Researcher: The target is a HEPN domain-containing protein from Pseudomonadota.

Target sequence: MYEKGRSFVMAGGLVKAYEGHRFVYLHLLCQGLECIGKALLLAHDYGKYEPILRKDFGHDLEVLVAEVDRNAGGPFLSSQSTSELKLLNAYYKRHMLRYGDAGDFNKESLQVCADHLHSDLVNCLTELNEIFATEKGDA

Starting binder: SNLMVDILKDILDHMAEMVQYIMENGDEDAEEEIEGAMDIGEAQSMYFLERLSPEEQREVLAEAKALHPNSPFIQRVIAEFESLQ

In silico complex, binder last:
Amino acid sequence: MYEKGRSFVMAGGLVKAYEGHRFVYLHLLCQGLECIGKALLLAHDYGKYEPILRKDFGHDLEVLVAEVDRNAGGPFLSSQSTSELKLLNAYYKRHMLRYGDAGDFNKESLQVCADHLHSDLVNCLTELNEIFATEKGDA
Amino acid sequence: SNLMVDILKDILDHMAEMVQYIMENGDEDAEEEIEGAMDIGEAQSMYFLERLSPEEQREVLAEAKALHPNSPFIQRVIAEFESLQ
């Protein structure tokens, strides 16, 4: 779970660095947060969360982060990142943050900045790499 | 192992699981949610696929097919990739 979250944040960074499509970048960050958040829940209480992660959280990132915050006794994300997430999650939880979508959303009206969320995720990975590498215990 | 190959394998695996989740647990909106997940997952996958060598492309798609043999998402990515060859 954690390794997938790391891969998605790194993938988002590559897409952004090489001027890839904005919705691909944004969606990759959301996938990264989802996997990292789920990994944090499993690390906190594997027996409680393992049976419910596939079913009960779906893809609602705000519900997921709220559960992470509750376990940690404080906010996982900065206030700026939380504001960015609110806008992204409205689309992500319904899988509507689509590349090239001509539907109900104007790309210019979706003025979501994800810079704080991206920065918070990168900082989180630096700390968590040490924690999950130590707990992994594999060769 | 090649970083872009590993990233793409993780994307394919996660999106195959996400589509499967919606299929198993979706409500009245499931068809729209599956279409959305398939569209964005294909866009992500094709972005990284087109930046891989032909050998790397074959390796990644063969592994995804082996791990998710009945996934409509994996089948769609393979079909789209083959249509552009």
């Amino acid at each position: 779970m954690y390794e997938k979250g790391r891969s998605f944040v790194m993938a988002g960074g590559l897409v952004k660095a090489y001027e890839g499509h904005r919705f691909v970048y944004l969606h990759l960050l959301c996938q990264g947060l989802e996997c990292i958040g789920k990994a944090l829940l499993l690390a906190h209480d594997y027996g409680k969360y393992e049976p419910i992660l596939r079913k009960d959280f779906g893809h609602d990132l705000e519900v997921l982060v709220a559960e992470v915050d509750r376990n940690a006794g404080g906010p996982f994300l900065s206030s700026q990142s939380t504001s960015e997430l609110k806008l992204l999650n409205a689309y992500y939880k319904r899988h509507m943050l689509r590349y090239g979508d001509a539907g109900d959303f104007n790309k210019e009206s979706l003025q979501v900045c994800a810079d704080h969320l991206h920065s918070d995720l990168v900082n989180c990975l630096t700390e968590l790499n040490e924690i999950f590498a130590t707990e992994k215990g594999d060769a | 192992s090649n970083l872009m190959v590993d990233i793409l394998k993780d994307i394919l695996d996660h999106m195959a699981e996400m589509v499967q989740y919606i299929m198993e647990n979706g409500d009245e909106d499931a068809e729209e949610e599956i279409e959305g997940a398939m569209d964005i997952g294909e866009a992500q996958s094709m972005y990284f696929l087109e930046r891989l060598s032909p050998e790397e492309q074959r390796e990644v798609l063969a592994e995804a097919k082996a791990l998710h043999p009945n996934s409509p998402f994996i089948q769609r990515v393979i079909a789209e990739f083959e249509s552009l060859q």

Modeller: Every structure and binding outcome here is predicted rather than measured.

Researcher: Does M18Y, in the binder's first helix, make it stickier to the target?

Modeller: No, it is predicted to be about equally sticky. Binder Met18 rests against target His59. Tyrosine keeps that contact and adds a hydrogen bond, to no evident benefit. The starting design remains the incumbent, the best so far and the basis for the next step.

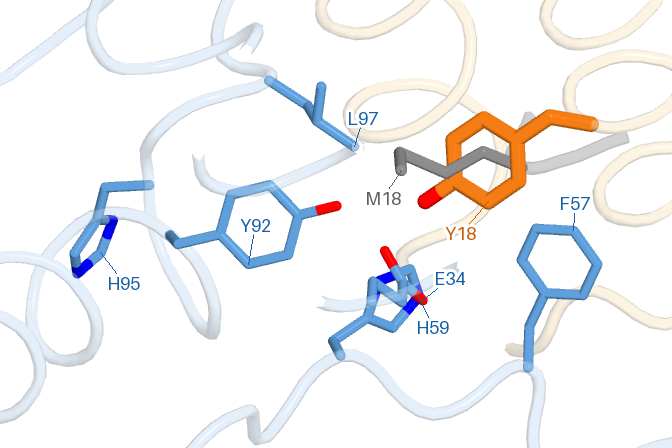
M18Y, with the old side chain gray, the new one orange and target residues, including His59 and His95, blue. Only one of the repeated predictions is pictured each time, with dashes for its possible hydrogen bonds; only those that persist from model to model count as bonds in the text.

Researcher: Does D10L, in the same helix, gain or lose affinity?

Modeller: It loses predicted affinity. Binder Asp10 hydrogen-bonds to target Ser7, which a leucine side chain cannot do. That may be the cause, but the variant cannot be placed reliably on the target.

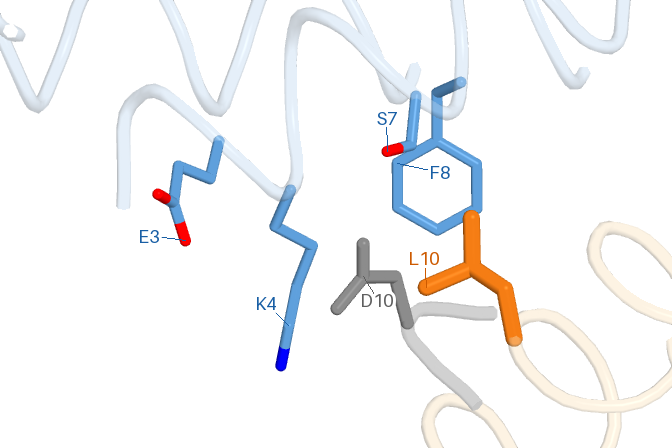
D10L beside target Lys4, Ser7 and Phe8.

Researcher: Tighter or looser binding after I11F with Q44I?

Modeller: Looser, by prediction. Binder Ile11 sits against target Phe8 and Leu28, while Gln44, on the binder's second helix, hydrogen-bonds to target His27 and Gln31. Crowding or lost hydrogen bonds could be responsible, but the modelled complex is too uncertain to tell.

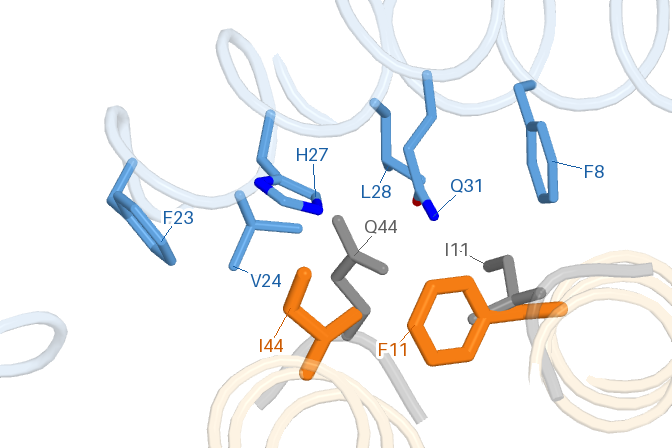
I11F and Q44I among target Phe8, His27, Leu28 and Gln31.

Researcher: Do M18E and Y47F together make the binder stickier?

Modeller: Yes, far stickier in the prediction, and this becomes the incumbent. Where methionine only touched target His59, binder Glu18 forms a salt bridge with target Arg54 and hydrogen bonds to His59 and His95. On the second helix, binder Phe47 keeps tyrosine's contacts with target Val15 and Gly20 and adds target Leu14 and Tyr18. A charge plausibly suits the polar patch, and a plain ring the hydrophobic one, but neither substitution can take the credit alone.

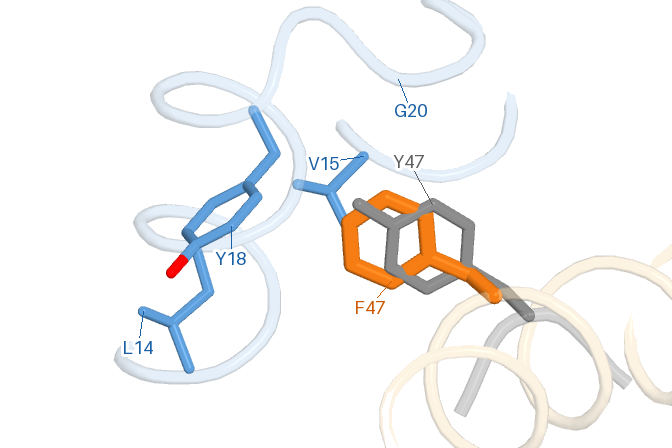
Y47F with target Leu14, Val15, Tyr18 and Gly20.

Researcher: Does G36A with I40V, both in the second helix, gain or lose affinity against the new incumbent?

Modeller: Neither; computed affinity is conserved, and the incumbent stays. Binder Gly36 only grazes target His95 and Arg98, whereas alanine settles against target Leu97 and Arg98. At binder position 40, valine keeps target His27 and trades Val24 for Phe23. Both changes may be tolerated, or their effects may cancel.

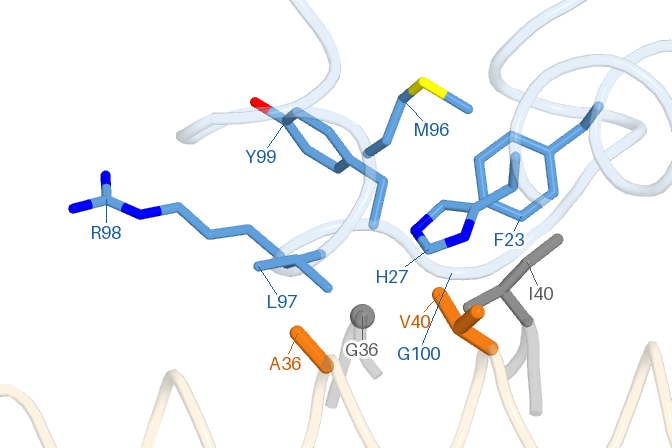
G36A and I40V near target Phe23, His27, Leu97 and Arg98.

Researcher: Tighter or looser after Q44F?

Modeller: Much looser, as modelled. Phenylalanine touches target Phe8, Val24, His27 and Leu28, but gives up binder Gln44's hydrogen bonds to target His27 and Gln31. This spot seems to need a polar partner, which also fits the earlier loss involving isoleucine.

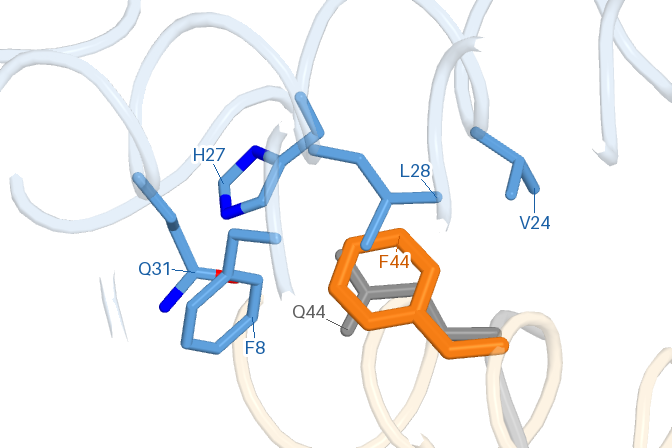
Q44F among target Phe8, Val24, His27, Leu28 and Gln31.

Researcher: Does I11V with E18S make the binder stickier?

Modeller: No, it is predicted to be far less sticky. The shorter binder Val11 keeps target Phe8 but no longer reaches Leu28. Binder Ser18 finds no lasting partner, forfeiting glutamate's links to target Arg54, His59 and His95. Lost reach at either position could explain the drop.

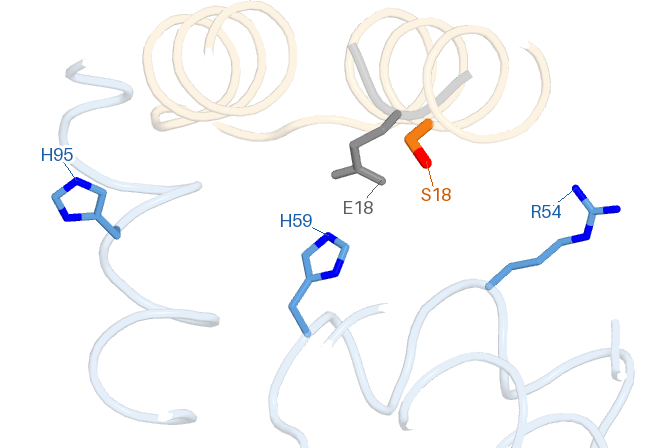
E18S with target Arg54, His59 and His95.

Researcher: Does E18K gain or lose affinity?

Modeller: It gains predicted affinity and becomes the incumbent, with Phe47 retained. Glutamate paired with target Arg54; binder Lys18 instead forms salt bridges with target Glu34 and Asp56 and still hydrogen-bonds to His59. The patch offers partners for either charge, and the acidic ones apparently repay more, even with the target's positive Lys38 nearby.

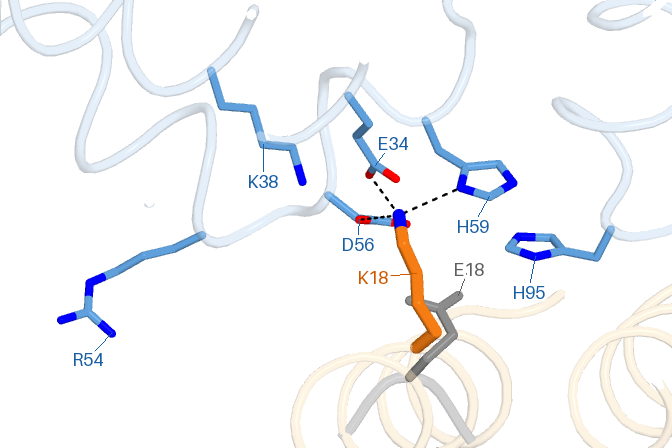
E18K among target Glu34, Lys38, Arg54, Asp56 and His59.

Researcher: Tighter or looser after M15Q, in the first helix?

Modeller: The prediction is looser. Binder Met15 lies against target His27, while glutamine merely brushes target Gln31. The salt bridge from binder Asp29 to target Arg94 also disappears. Methionine's flexible, nonpolar chain probably fills this space better than an amide.

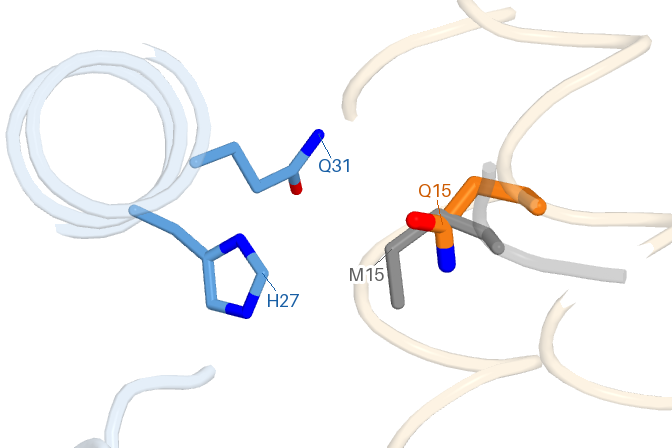
M15Q beside target His27 and Gln31.

Researcher: Does E33H, in the second helix, make the binder stickier?

Modeller: No, about equally sticky as computed, so it is not kept. Binder Glu33 leans on target Arg94 and His95; histidine keeps the His95 contact and hydrogen-bonds to the Arg94 backbone. Binder Met15 and Asp29 lose their contacts here too, so those losses alone may not explain the previous step.

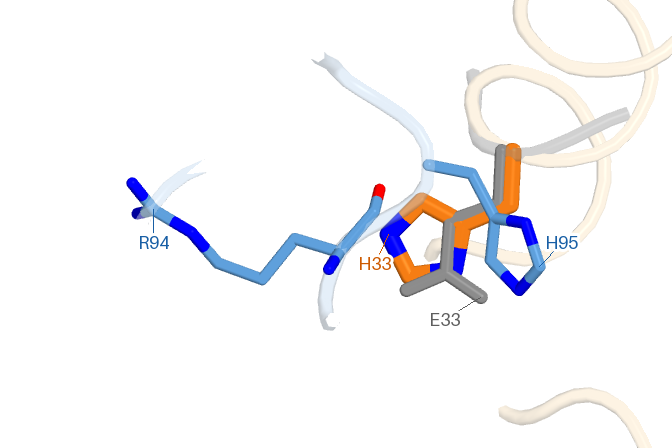
E33H beside target Arg94 and His95.

Researcher: Does H14Q with M15T gain or lose affinity?

Modeller: It loses a great deal of predicted affinity. Binder His14, in the first helix, contacts target Phe8 and Gln31, and glutamine keeps both partners, hydrogen-bonding to the latter. Binder Thr15 loses methionine's contact with target His27 and finds no steady replacement. Threonine is short and less suited to helices, which may contribute, but the two effects cannot be separated.

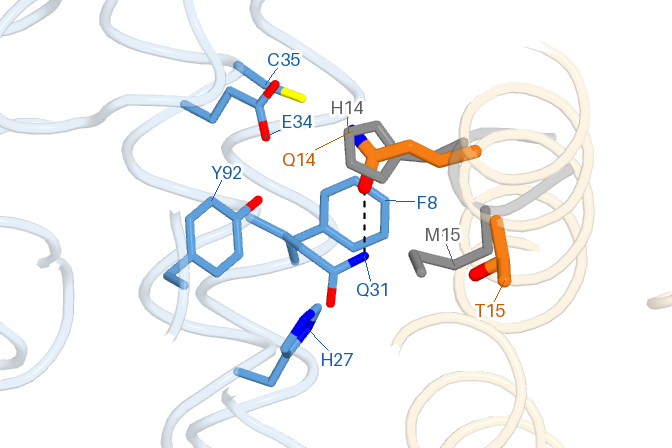
H14Q and M15T near target Phe8, His27 and Gln31.

Researcher: Tighter or looser after I7V, early in the first helix?

Modeller: Looser, in the model. Valine touches target Ser7 and Ala11 just as isoleucine does, so the local contacts do not explain it. Further along, binder His14 leaves target Gln31 and binder Met15 leaves target His27, so perhaps the smaller side chain lets the helix sit differently.

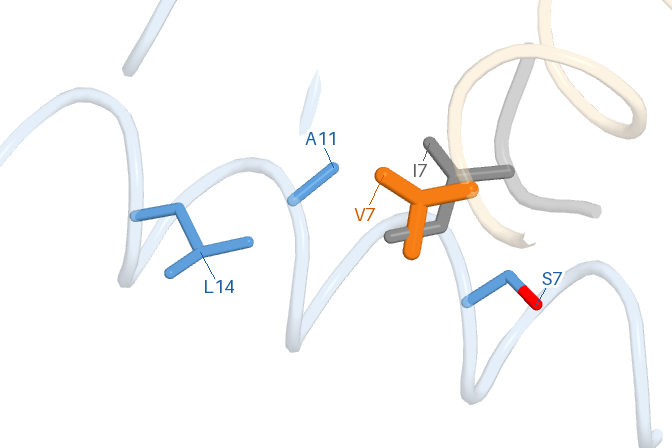
I7V with target Ser7, Ala11 and Leu14.

Researcher: Does E33Q make the binder stickier?

Modeller: No, it is expected to be about as sticky, and the incumbent stands. Glutamine rests on target Arg94 and His95 as glutamate does. Together with the histidine result, this suggests that binder position 33 does not need a negative charge.

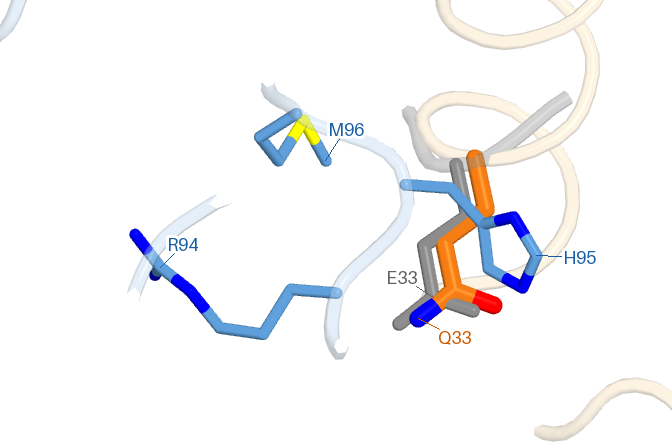
E33Q near target Arg94, His95 and Met96.

Researcher: Does D10W gain or lose affinity?

Modeller: It loses computed affinity. Tryptophan covers target Lys4, Ser7 and Phe8, as binder Asp10 does, but lacks the hydrogen bond to Ser7. As with leucine, a larger hydrophobic side chain seems a poor exchange for that polar contact.

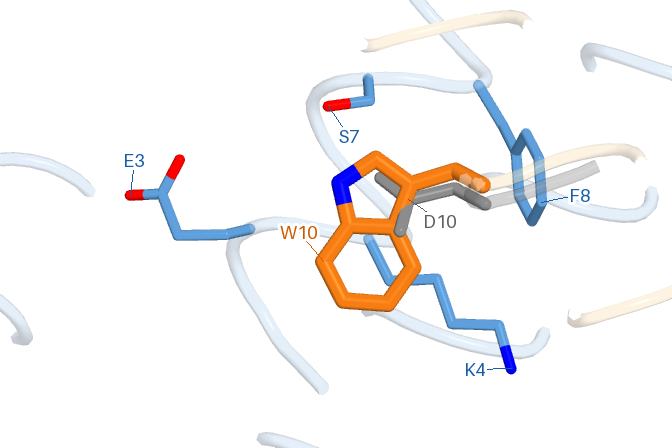
D10W beside target Lys4, Ser7 and Phe8.

Researcher: Tighter or looser after D10N with I40N?

Modeller: Looser, by prediction. Binder Asn10 gives up the charge but keeps the hydrogen bond to target Ser7 and adds one to the target's Lys4 backbone. Binder Ile40 nestles among target Phe23, Val24, His27, Arg98 and Tyr99, whereas asparagine retains only His27, with a hydrogen bond. Lost hydrophobic packing is a plausible cause, though this step does not isolate it.

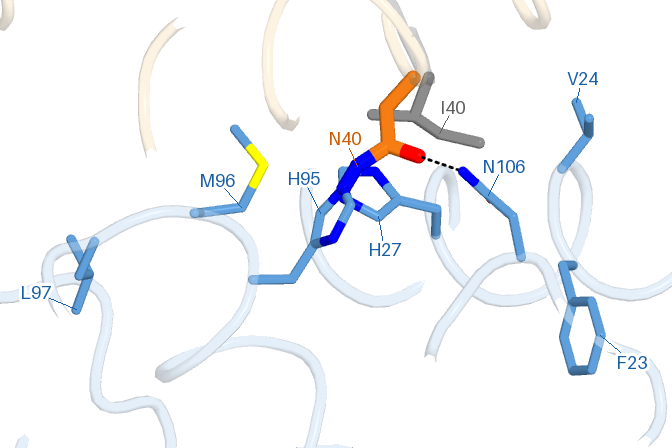
I40N near target Phe23, Val24 and His27.

Researcher: Does D13S with F48Y make the binder stickier?

Modeller: No, far less sticky, as modelled. Binder position 13, in the first helix, hardly reaches target Lys4 with either side chain. Binder Phe48, in the second, lies on target Ala11, Leu14 and Val15; tyrosine hydrogen-bonds to the Ala11 backbone but loses Leu14. A hydroxyl may fit badly in this nonpolar patch, although serine could also weaken the first helix.

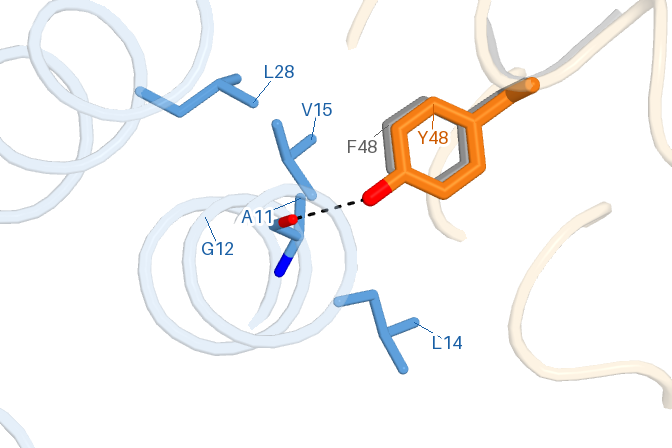
F48Y among target Ala11, Leu14 and Val15.

Researcher: Which design ranks best overall?

Modeller: The one carrying M18K and Y47F relative to the start, over which it is a large predicted improvement.

Its sequence is: SNLMVDILKDILDHMAEKVQYIMENGDEDAEEEIEGAMDIGEAQSMFFLERLSPEEQREVLAEAKALHPNSPFIQRVIAEFESLQ

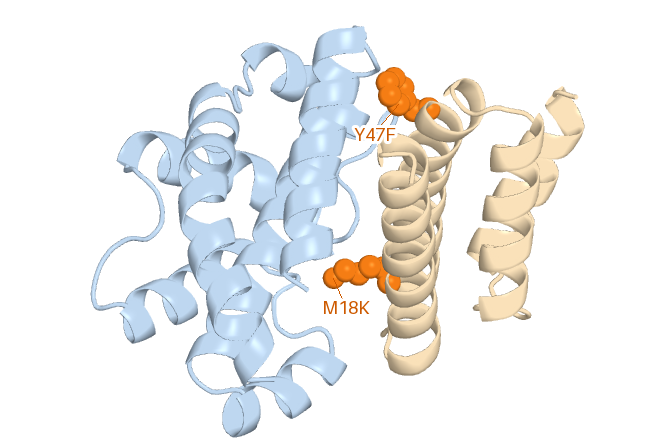
The whole final complex, with the target pale blue, the binder pale orange and the M18K and Y47F side chains as orange spheres.

Researcher: What does this target want from a binder?

Modeller: The predictions favor a helical pair that combines close hydrophobic packing with well-placed polar groups. Binder Ile7 and Ile11 cover the area around target Phe8, Ala11 and Leu28, while binder Met15 and Ile40 meet target His27. Binder Phe47 and Phe48 lie over target Leu14, Val15 and Tyr18. The evidence for binder positions 11, 40, 47 and 48 comes only from paired substitutions, so it is less firm.

For polar contacts, they favor binder Asp10 facing target Ser7, binder Gln44 bonding to target His27 and Gln31, and a long charged side chain at binder position 18, preferably lysine reaching target Glu34 and Asp56. Binder position 33 accepts glutamate, glutamine or histidine.

In the binder, the predictions argue against hydrophobic replacements at 10 or 44, a smaller side chain at 7 and a polar one at 15. More tentatively, they discourage shortening 11 and 18, making 40 polar or adding a hydroxyl at 48.